The target was a bacterial flavoprotein domain-containing protein.

Target sequence: MLQSKNILLGVSGGIAVYKAAALTSKLVQAGANVRVIMTESAREFVSPLTFQALSRHEVYVDTFKENNPKVIAHIDVADWADLILVAPATAHTIGKMAGGLADDMLTTTLLASTAPVWVAPAMNVHMYDHPAVKRNIRTLYEDGYRFIEPSEGYLACGYITLKRAIRRA

Starting nanobody, numbered sequentially rather than by an antibody scheme: EVQLVESGGGQVETGGSLRLSCQASGSIFGIFMIAWFRQRPGKEREFVATILIEEGLTTYGSSVKGRFTISRDNAKSTVYLQMNSLKPEDTAVYYCYAQRPGRHSWGQGTQVTVSS

A model of the two together, with the target as the first chain:
């Protein structure tokens, strides 16, 4: 049950970004409180205004790091989240996560949070099978990250998996 | 380019109804979301309603939920906003907004005035 759960959605670049819009709507309709972080590349595919409308909350976007008044924001949102979902997660974003990089708001927030993190990879099969990508995914798995397989309907898989992850055993 | 043309605005008394239309033309292939926003006097532009074109999912702002209904007619490339039980607080310029991958567009706006 997603009712009243605080879900942080990290949206990284790629053509699948528009699918995260439907996921946002479904999570909100299920009663979750959703906040969205978008990477710079994700903003090239979908306006932050779209996610603001769907989540009914301001969207966290990357700003200039040298003049970053948003440093406090990533700490606040990391503490707020009951669950973090990175969807879509590009090979680039997965690589940064595996390397422990904190060079944008998404990766900084991930390092600051103790919430469970689920990752939904979105890349072509050759990238997914590449040894470097496999190594990065294995590293994240060993670090305690969980993965959503994009088998049947990316949105349906992610939604069902999140419902099960929030359910108590 | 996407051109968005709003119509259906005007004056109506409290408790009345209006239906706004947003017709999309031009390079409309790929639009996955259409929304209505409004700007009340002295206020920032605020979210009213949205529809995800492929999924049919709708979302409403809390101040209009239960009174407004967004719908679409794909054959006419038009999205409607049915506004019922109108209040003076609904007086605003209403804007249509469309999102497609890599690009978004705003309409010119249509004035809605609700008198007491």
């Amino acid at each position: 049950m997603l009712q009243s759960k605080n879900i942080l959605l990290g949206v990284s670049g790629g053509i699948a970004v528009y699918k995260a819009a439907a996921l946002t709507s479904k999570l909100v309709q299920a009663g979750a409180n959703v906040r969205v972080i978008m990477t710079e590349s994700a903003r090239e595919f979908v306006s932050p205004l779209t996610f603001q409308a769907l989540s009914r909350h301001e969207v966290y976007v990357d700003t200039f790091k040298e003049n970053n008044p948003k440093v406090i924001a990533h700490i606040d949102v990391a503490d707020w989240a009951d669950l973090i979902l990175v969807a879509p997660a590009t090979a680039h974003t997965i690589g940064k996560m595996a390397g422990g990089l904190a060079d944008d708001m998404l990766t900084t927030t991930l390092l600051a949070s103790t919430a469970p993190v689920w990752v939904a990879p979105a890349m072509n099969v050759h990238m997914y099978d590449h040894p470097a990508v496999k190594r990065n995914i294995r590293t994240l798995y060993e670090d305690g990250y969980r993965f959503i397989e994009p088998s049947e309907g990316y949105l349906a898989c992610g939604y069902i998996t999140l419902k099960r992850a929030i359910r108590r055993a | 380019e996407v051109q968005l043309v709003e119509s259906g605005g005007g004056q109506v008394e409290t408790g009345g109804s209006l239906r706004l239309s947003c017709q999309a033309s031009g390079s409309i292939f790929g639009i996955f979301m259409i929304a209505w926003f409004r700007q009340r006097p002295g206020k920032e532009r605020e979210f009213v309603a949205t529809i995800l074109i492929e999924e049919g999912l709708t979302t409403y702002g809390s101040s209009v939920k239960g009174r407004f209904t967004i719908s679409r007619d794909n054959a006419k490339s038009t999205v409607y906003l049915q506004m019922n039980s109108l209040k003076p607080e609904d007086t605003a310029v209403y804007y249509c907004y469309a999102q497609r991958p890599g690009r978004h567009s705003w309409g010119q706006g249509t004035q809605v005035t609700v008198s007491s």

All structures and outcomes described here were computed, and none was measured in the laboratory.

The first step substituted G to A at binder position 102, in CDR3, and the predicted interaction was undermined. The glycine had formed a backbone-to-backbone hydrogen bond with target F45, whereas the variant could not be placed reliably. Since alanine has the same backbone bonding groups, the contacts did not explain the loss.

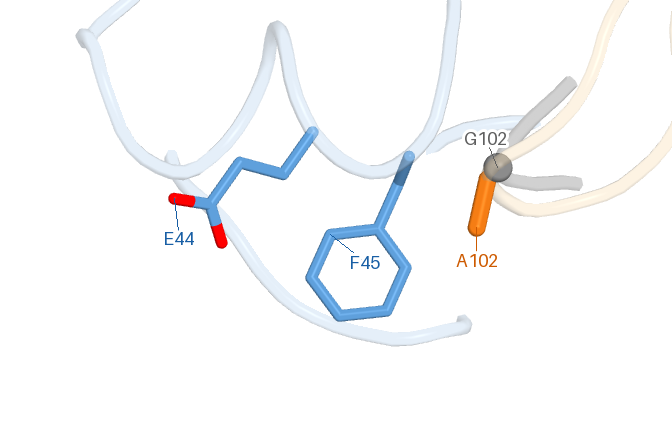
G to A at position 102 beside target E44 and F45, with the old side chain gray, the new one orange and target residues blue. These views use one predicted model apiece and draw its polar contacts as dashes; the text follows the consensus of the predictions, so the two can differ.

With Q to E at position 99, also in CDR3, modelled binding rose above that of the starting design. Glutamate preserved the glutamine's packing on target V46 and its hydrogen bonds to target T50 and the S47 backbone, and added packing on S47. A carboxylate may have accepted those bonds more effectively than an amide. This variant became the working design.

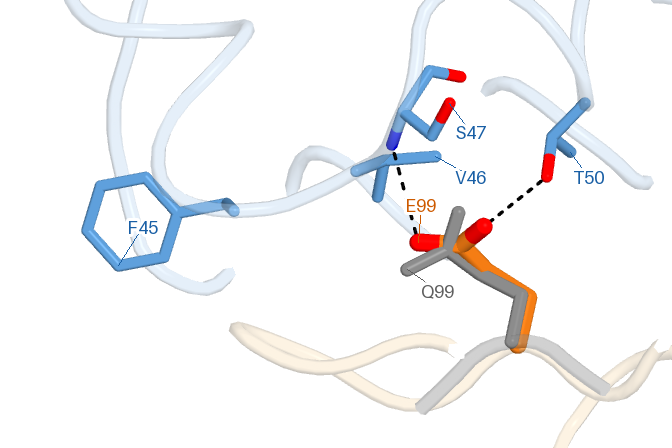
Q to E at position 99, with target F45, V46, S47 and T50.

The substitution of Y to I at CDR3 position 97 was predicted to be far worse than the working design. The tyrosine had rested against target L49, and without it the model found no dependable binding mode. Isoleucine is hydrophobic but shorter and lacks a hydroxyl, so greasiness alone appeared insufficient here.

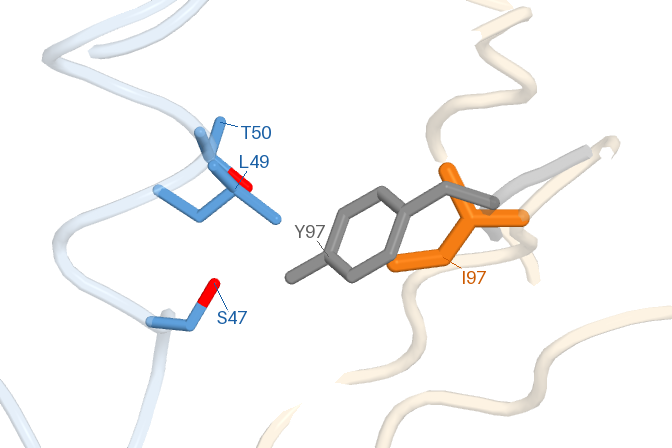
Y to I at position 97, with target S47, L49 and T50.

A binder combining F to Y at position 32, L to I at 57, Y to G at 97 and G to D at 102 was a far weaker predicted candidate. The original residues, spread over all three CDRs, had contacted target Y18 and V46, S25 and K26, L49, and F45, respectively. The variant's placement was uncertain, and although losing Y97 was a plausible cause, no single substitution could be blamed.

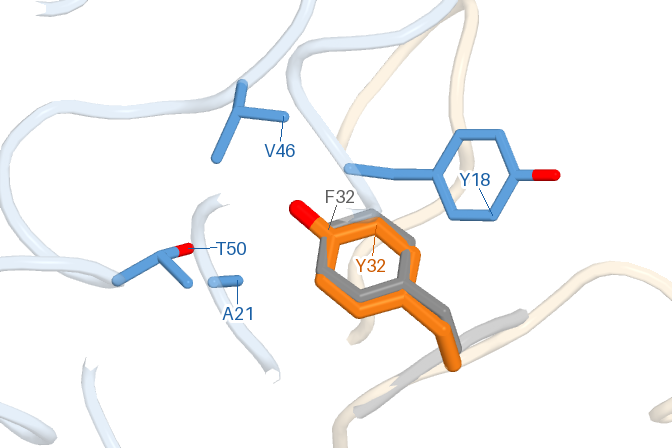
F to Y at position 32, with target Y18, A21, V46 and T50.

Substituting M to T at position 33, in CDR1, weakened the computed interaction. Methionine had packed against target T50, which the shorter threonine only grazed. Binder K65 also came near target R56, pairing two positive charges. Either change might have contributed, and the substitution was discarded.

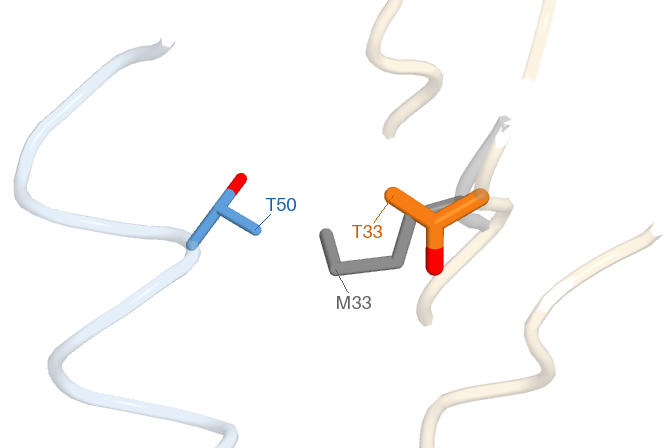
M to T at position 33, with target T50.

After E to I at position 99, modelled binding fell far below that of the working design. No convincing complex remained. Isoleucine cannot make the side-chain hydrogen bonds that glutamate had directed at target T50 and the S47 backbone, which suggested that this position served as a polar anchor.

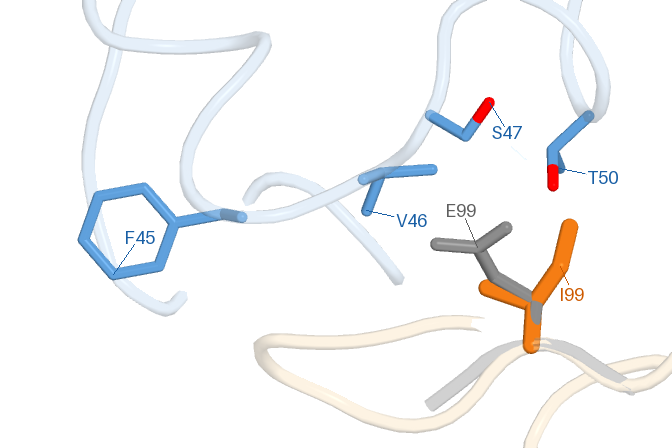
E to I at position 99, laid onto the earlier design's pose, with target F45, V46, S47 and T50.

The substitution of G to R at position 102 was predicted to be better than the working design, and was carried forward. Arginine retained the backbone hydrogen bond to target F45 and added packing against that residue, so glycine was evidently not required. The gain came despite binder K65 again approaching target R56, implying that this repulsion was tolerable.

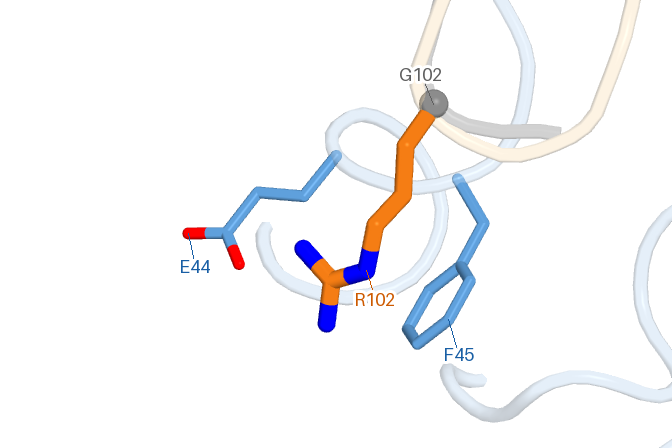
G to R at position 102, with target E44 and F45.

The binder with P to I at CDR3 position 101 was a stronger predicted candidate and became the working design. Proline had only brushed target Y18 and F45, whereas isoleucine packed on target I15 and Y18, probably covering this hydrophobic patch more fully. Elsewhere, binder L52 gained contact with target A21, and binder Y60 lost a backbone hydrogen bond to target R56.

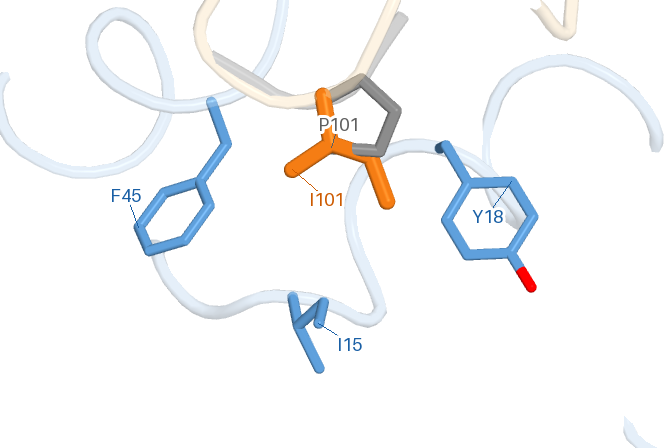
P to I at position 101, with target I15, Y18 and F45.

With F to M at position 32, in CDR1, the predicted interaction was weakened, and phenylalanine was retained. Both residues packed on target Y18 and V46, so the contacts did not account for the difference. A rigid ring may simply have fitted there better than a flexible chain.

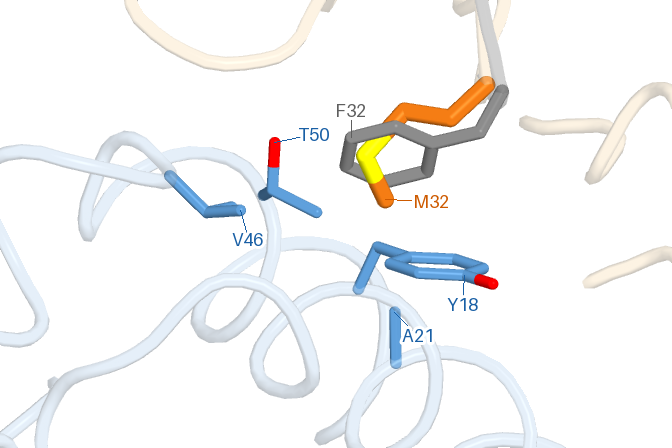
F to M at position 32, with target Y18, A21, V46 and T50.

Modelled binding also declined after M to I at position 33. Isoleucine kept the packing on target T50 and reached target L54, but binder L52 lost its own contact with L54. One contact had thus been traded for another, perhaps because a side chain branched near the backbone, as in threonine, fitted poorly here.

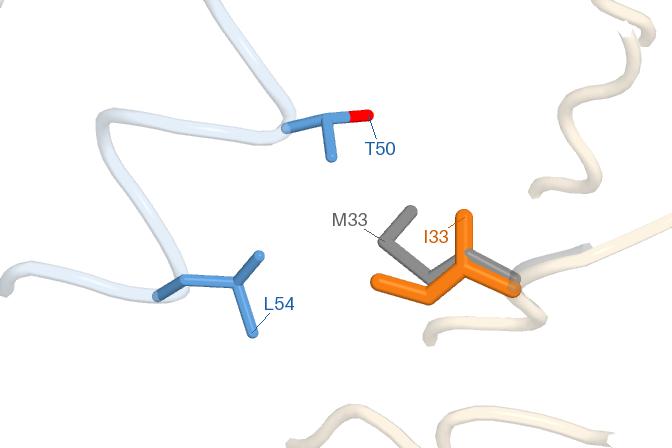
M to I at position 33, with target T50 and L54.

The substitution of L to I at position 52, in CDR2, was predicted to be worse than the working design. Both isomers packed on target A21, A22 and L54, while binder L57 replaced binder E55 against target A22. The altered branching may have disturbed the loop, though the contacts offered no clear reason. Leucine was kept.

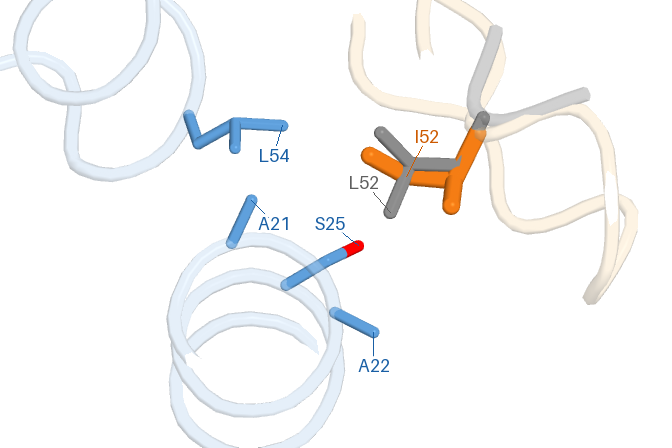
L to I at position 52, with target A21, A22, S25 and L54.

The binder with Y to H at position 97 was a far weaker predicted candidate. In the working design, tyrosine had packed on target L49 and hydrogen-bonded to target S47, but the smaller histidine made no lasting contact. Binder E99 also lost its packing on target S47 and its bond to target T50, and binder L52 left target A21. The tyrosine therefore seemed to support the surrounding interface as well.

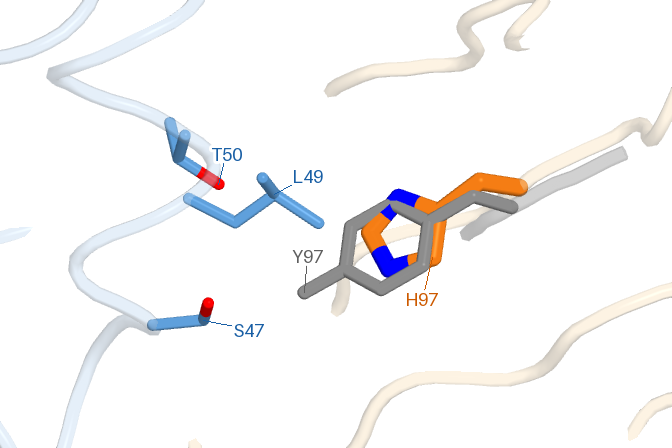
Y to H at position 97, with target S47, L49 and T50.

Together, F to Y at position 32, T to D at 58, Y to F at 97 and I to V at 101 greatly undermined the predicted interaction. Y32 kept its packing on target Y18 and V46, and D58, in CDR2, kept the backbone hydrogen bond to target Q29. However, F97 lost both the S47 bond and the L49 packing, and V101 no longer reached target I15. Both losses were plausible causes, but they could not be separated.

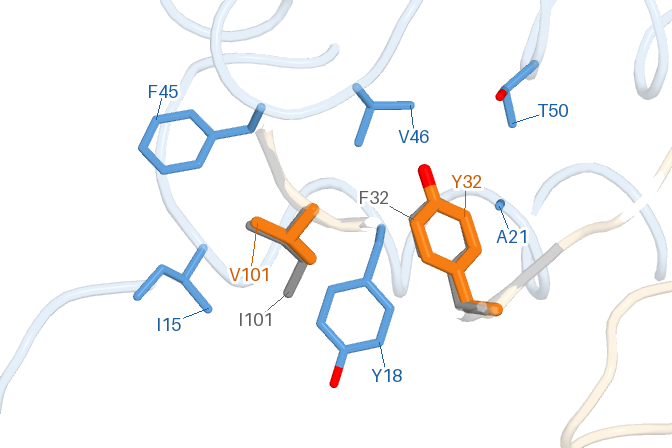
F to Y at position 32 and I to V at 101, with target I15, Y18, A21, F45, V46 and T50.

After M to L at position 33, L to H at 52, I to L at 53 and R to M at 100, modelled binding rose, and all four were carried forward. H52 still packed on target A21 and A22, gave up L54, and both packed on and hydrogen-bonded to target S25. L33 only skimmed target T50 and L54, M100 remained marginal at target F45, and position 53 still lacked a stable contact.

Binder F37, T50 and L57 gained packing on target A53, L54 and Q29, respectively, while binder T59 and K65 moved away from target R56. Histidine's polar ring appeared well suited to the serine, but the gain could be credited only to the whole set.

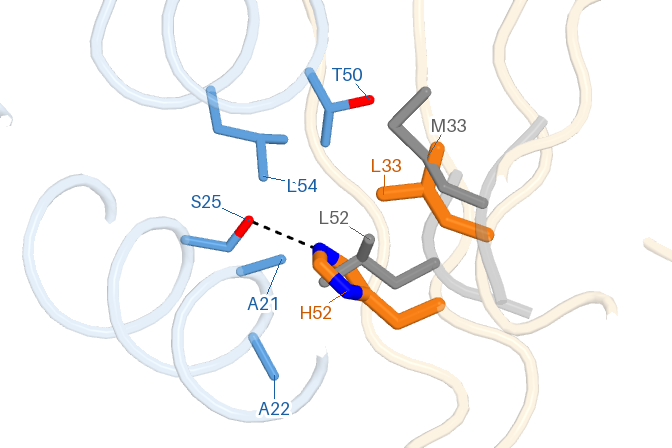
L to H at position 52 and M to L at 33, with target A21, A22, S25, T50 and L54.

The substitution of R to M at position 102 was predicted to be far worse than the working design. Methionine kept both the backbone hydrogen bond and the packing with target F45, leaving the loss unexplained by contacts. Arginine's positive charge may have complemented nearby target E44, although no salt bridge was identified.

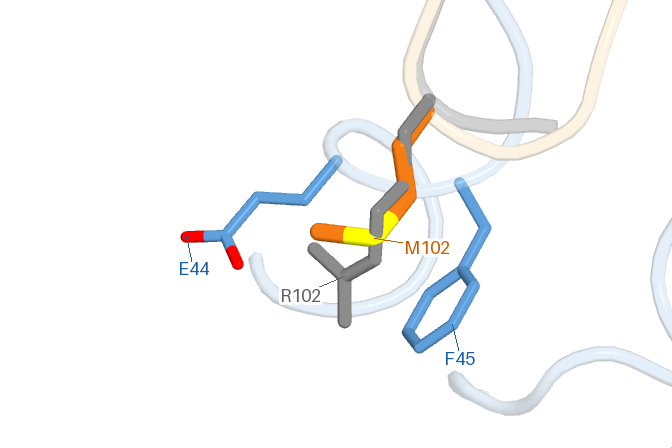
R to M at position 102, with target E44 and F45.

The best design overall carried L33, H52, L53, E99, M100, I101 and R102. It had a confidently modelled interface and was predicted to bind far better than the starting nanobody.

Final sequence: EVQLVESGGGQVETGGSLRLSCQASGSIFGIFLIAWFRQRPGKEREFVATIHLEEGLTTYGSSVKGRFTISRDNAKSTVYLQMNSLKPEDTAVYYCYAEMIRRHSWGQGTQVTVSS

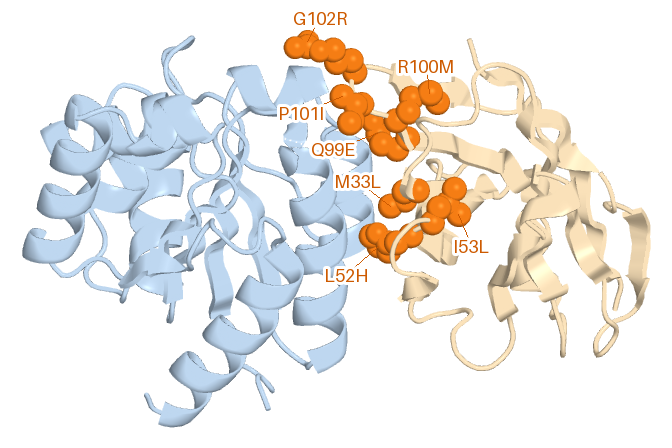
The final complex, with the target pale blue, the binder pale orange and side chains differing from the start as orange spheres.

The predictions favored an interface anchored by CDR3: tyrosine at 97 against target L49, a hydrogen-bond acceptor at 99, preferably glutamate, for target S47 and T50, isoleucine at 101 on target I15 and Y18, and arginine at 102 beside target F45. They also favored phenylalanine at 32 on target Y18 and V46 and, as part of a combination, histidine at 52 against target S25. Framework F37, F47 and W106 supplied further packing on target L49 and A53. The predictions argued most strongly against replacing Y97, placing a nonpolar residue at 99 or exchanging R102 for methionine, and also disfavored alanine at 102, methionine at 32, and the β-branched residues tried at 33 and 52.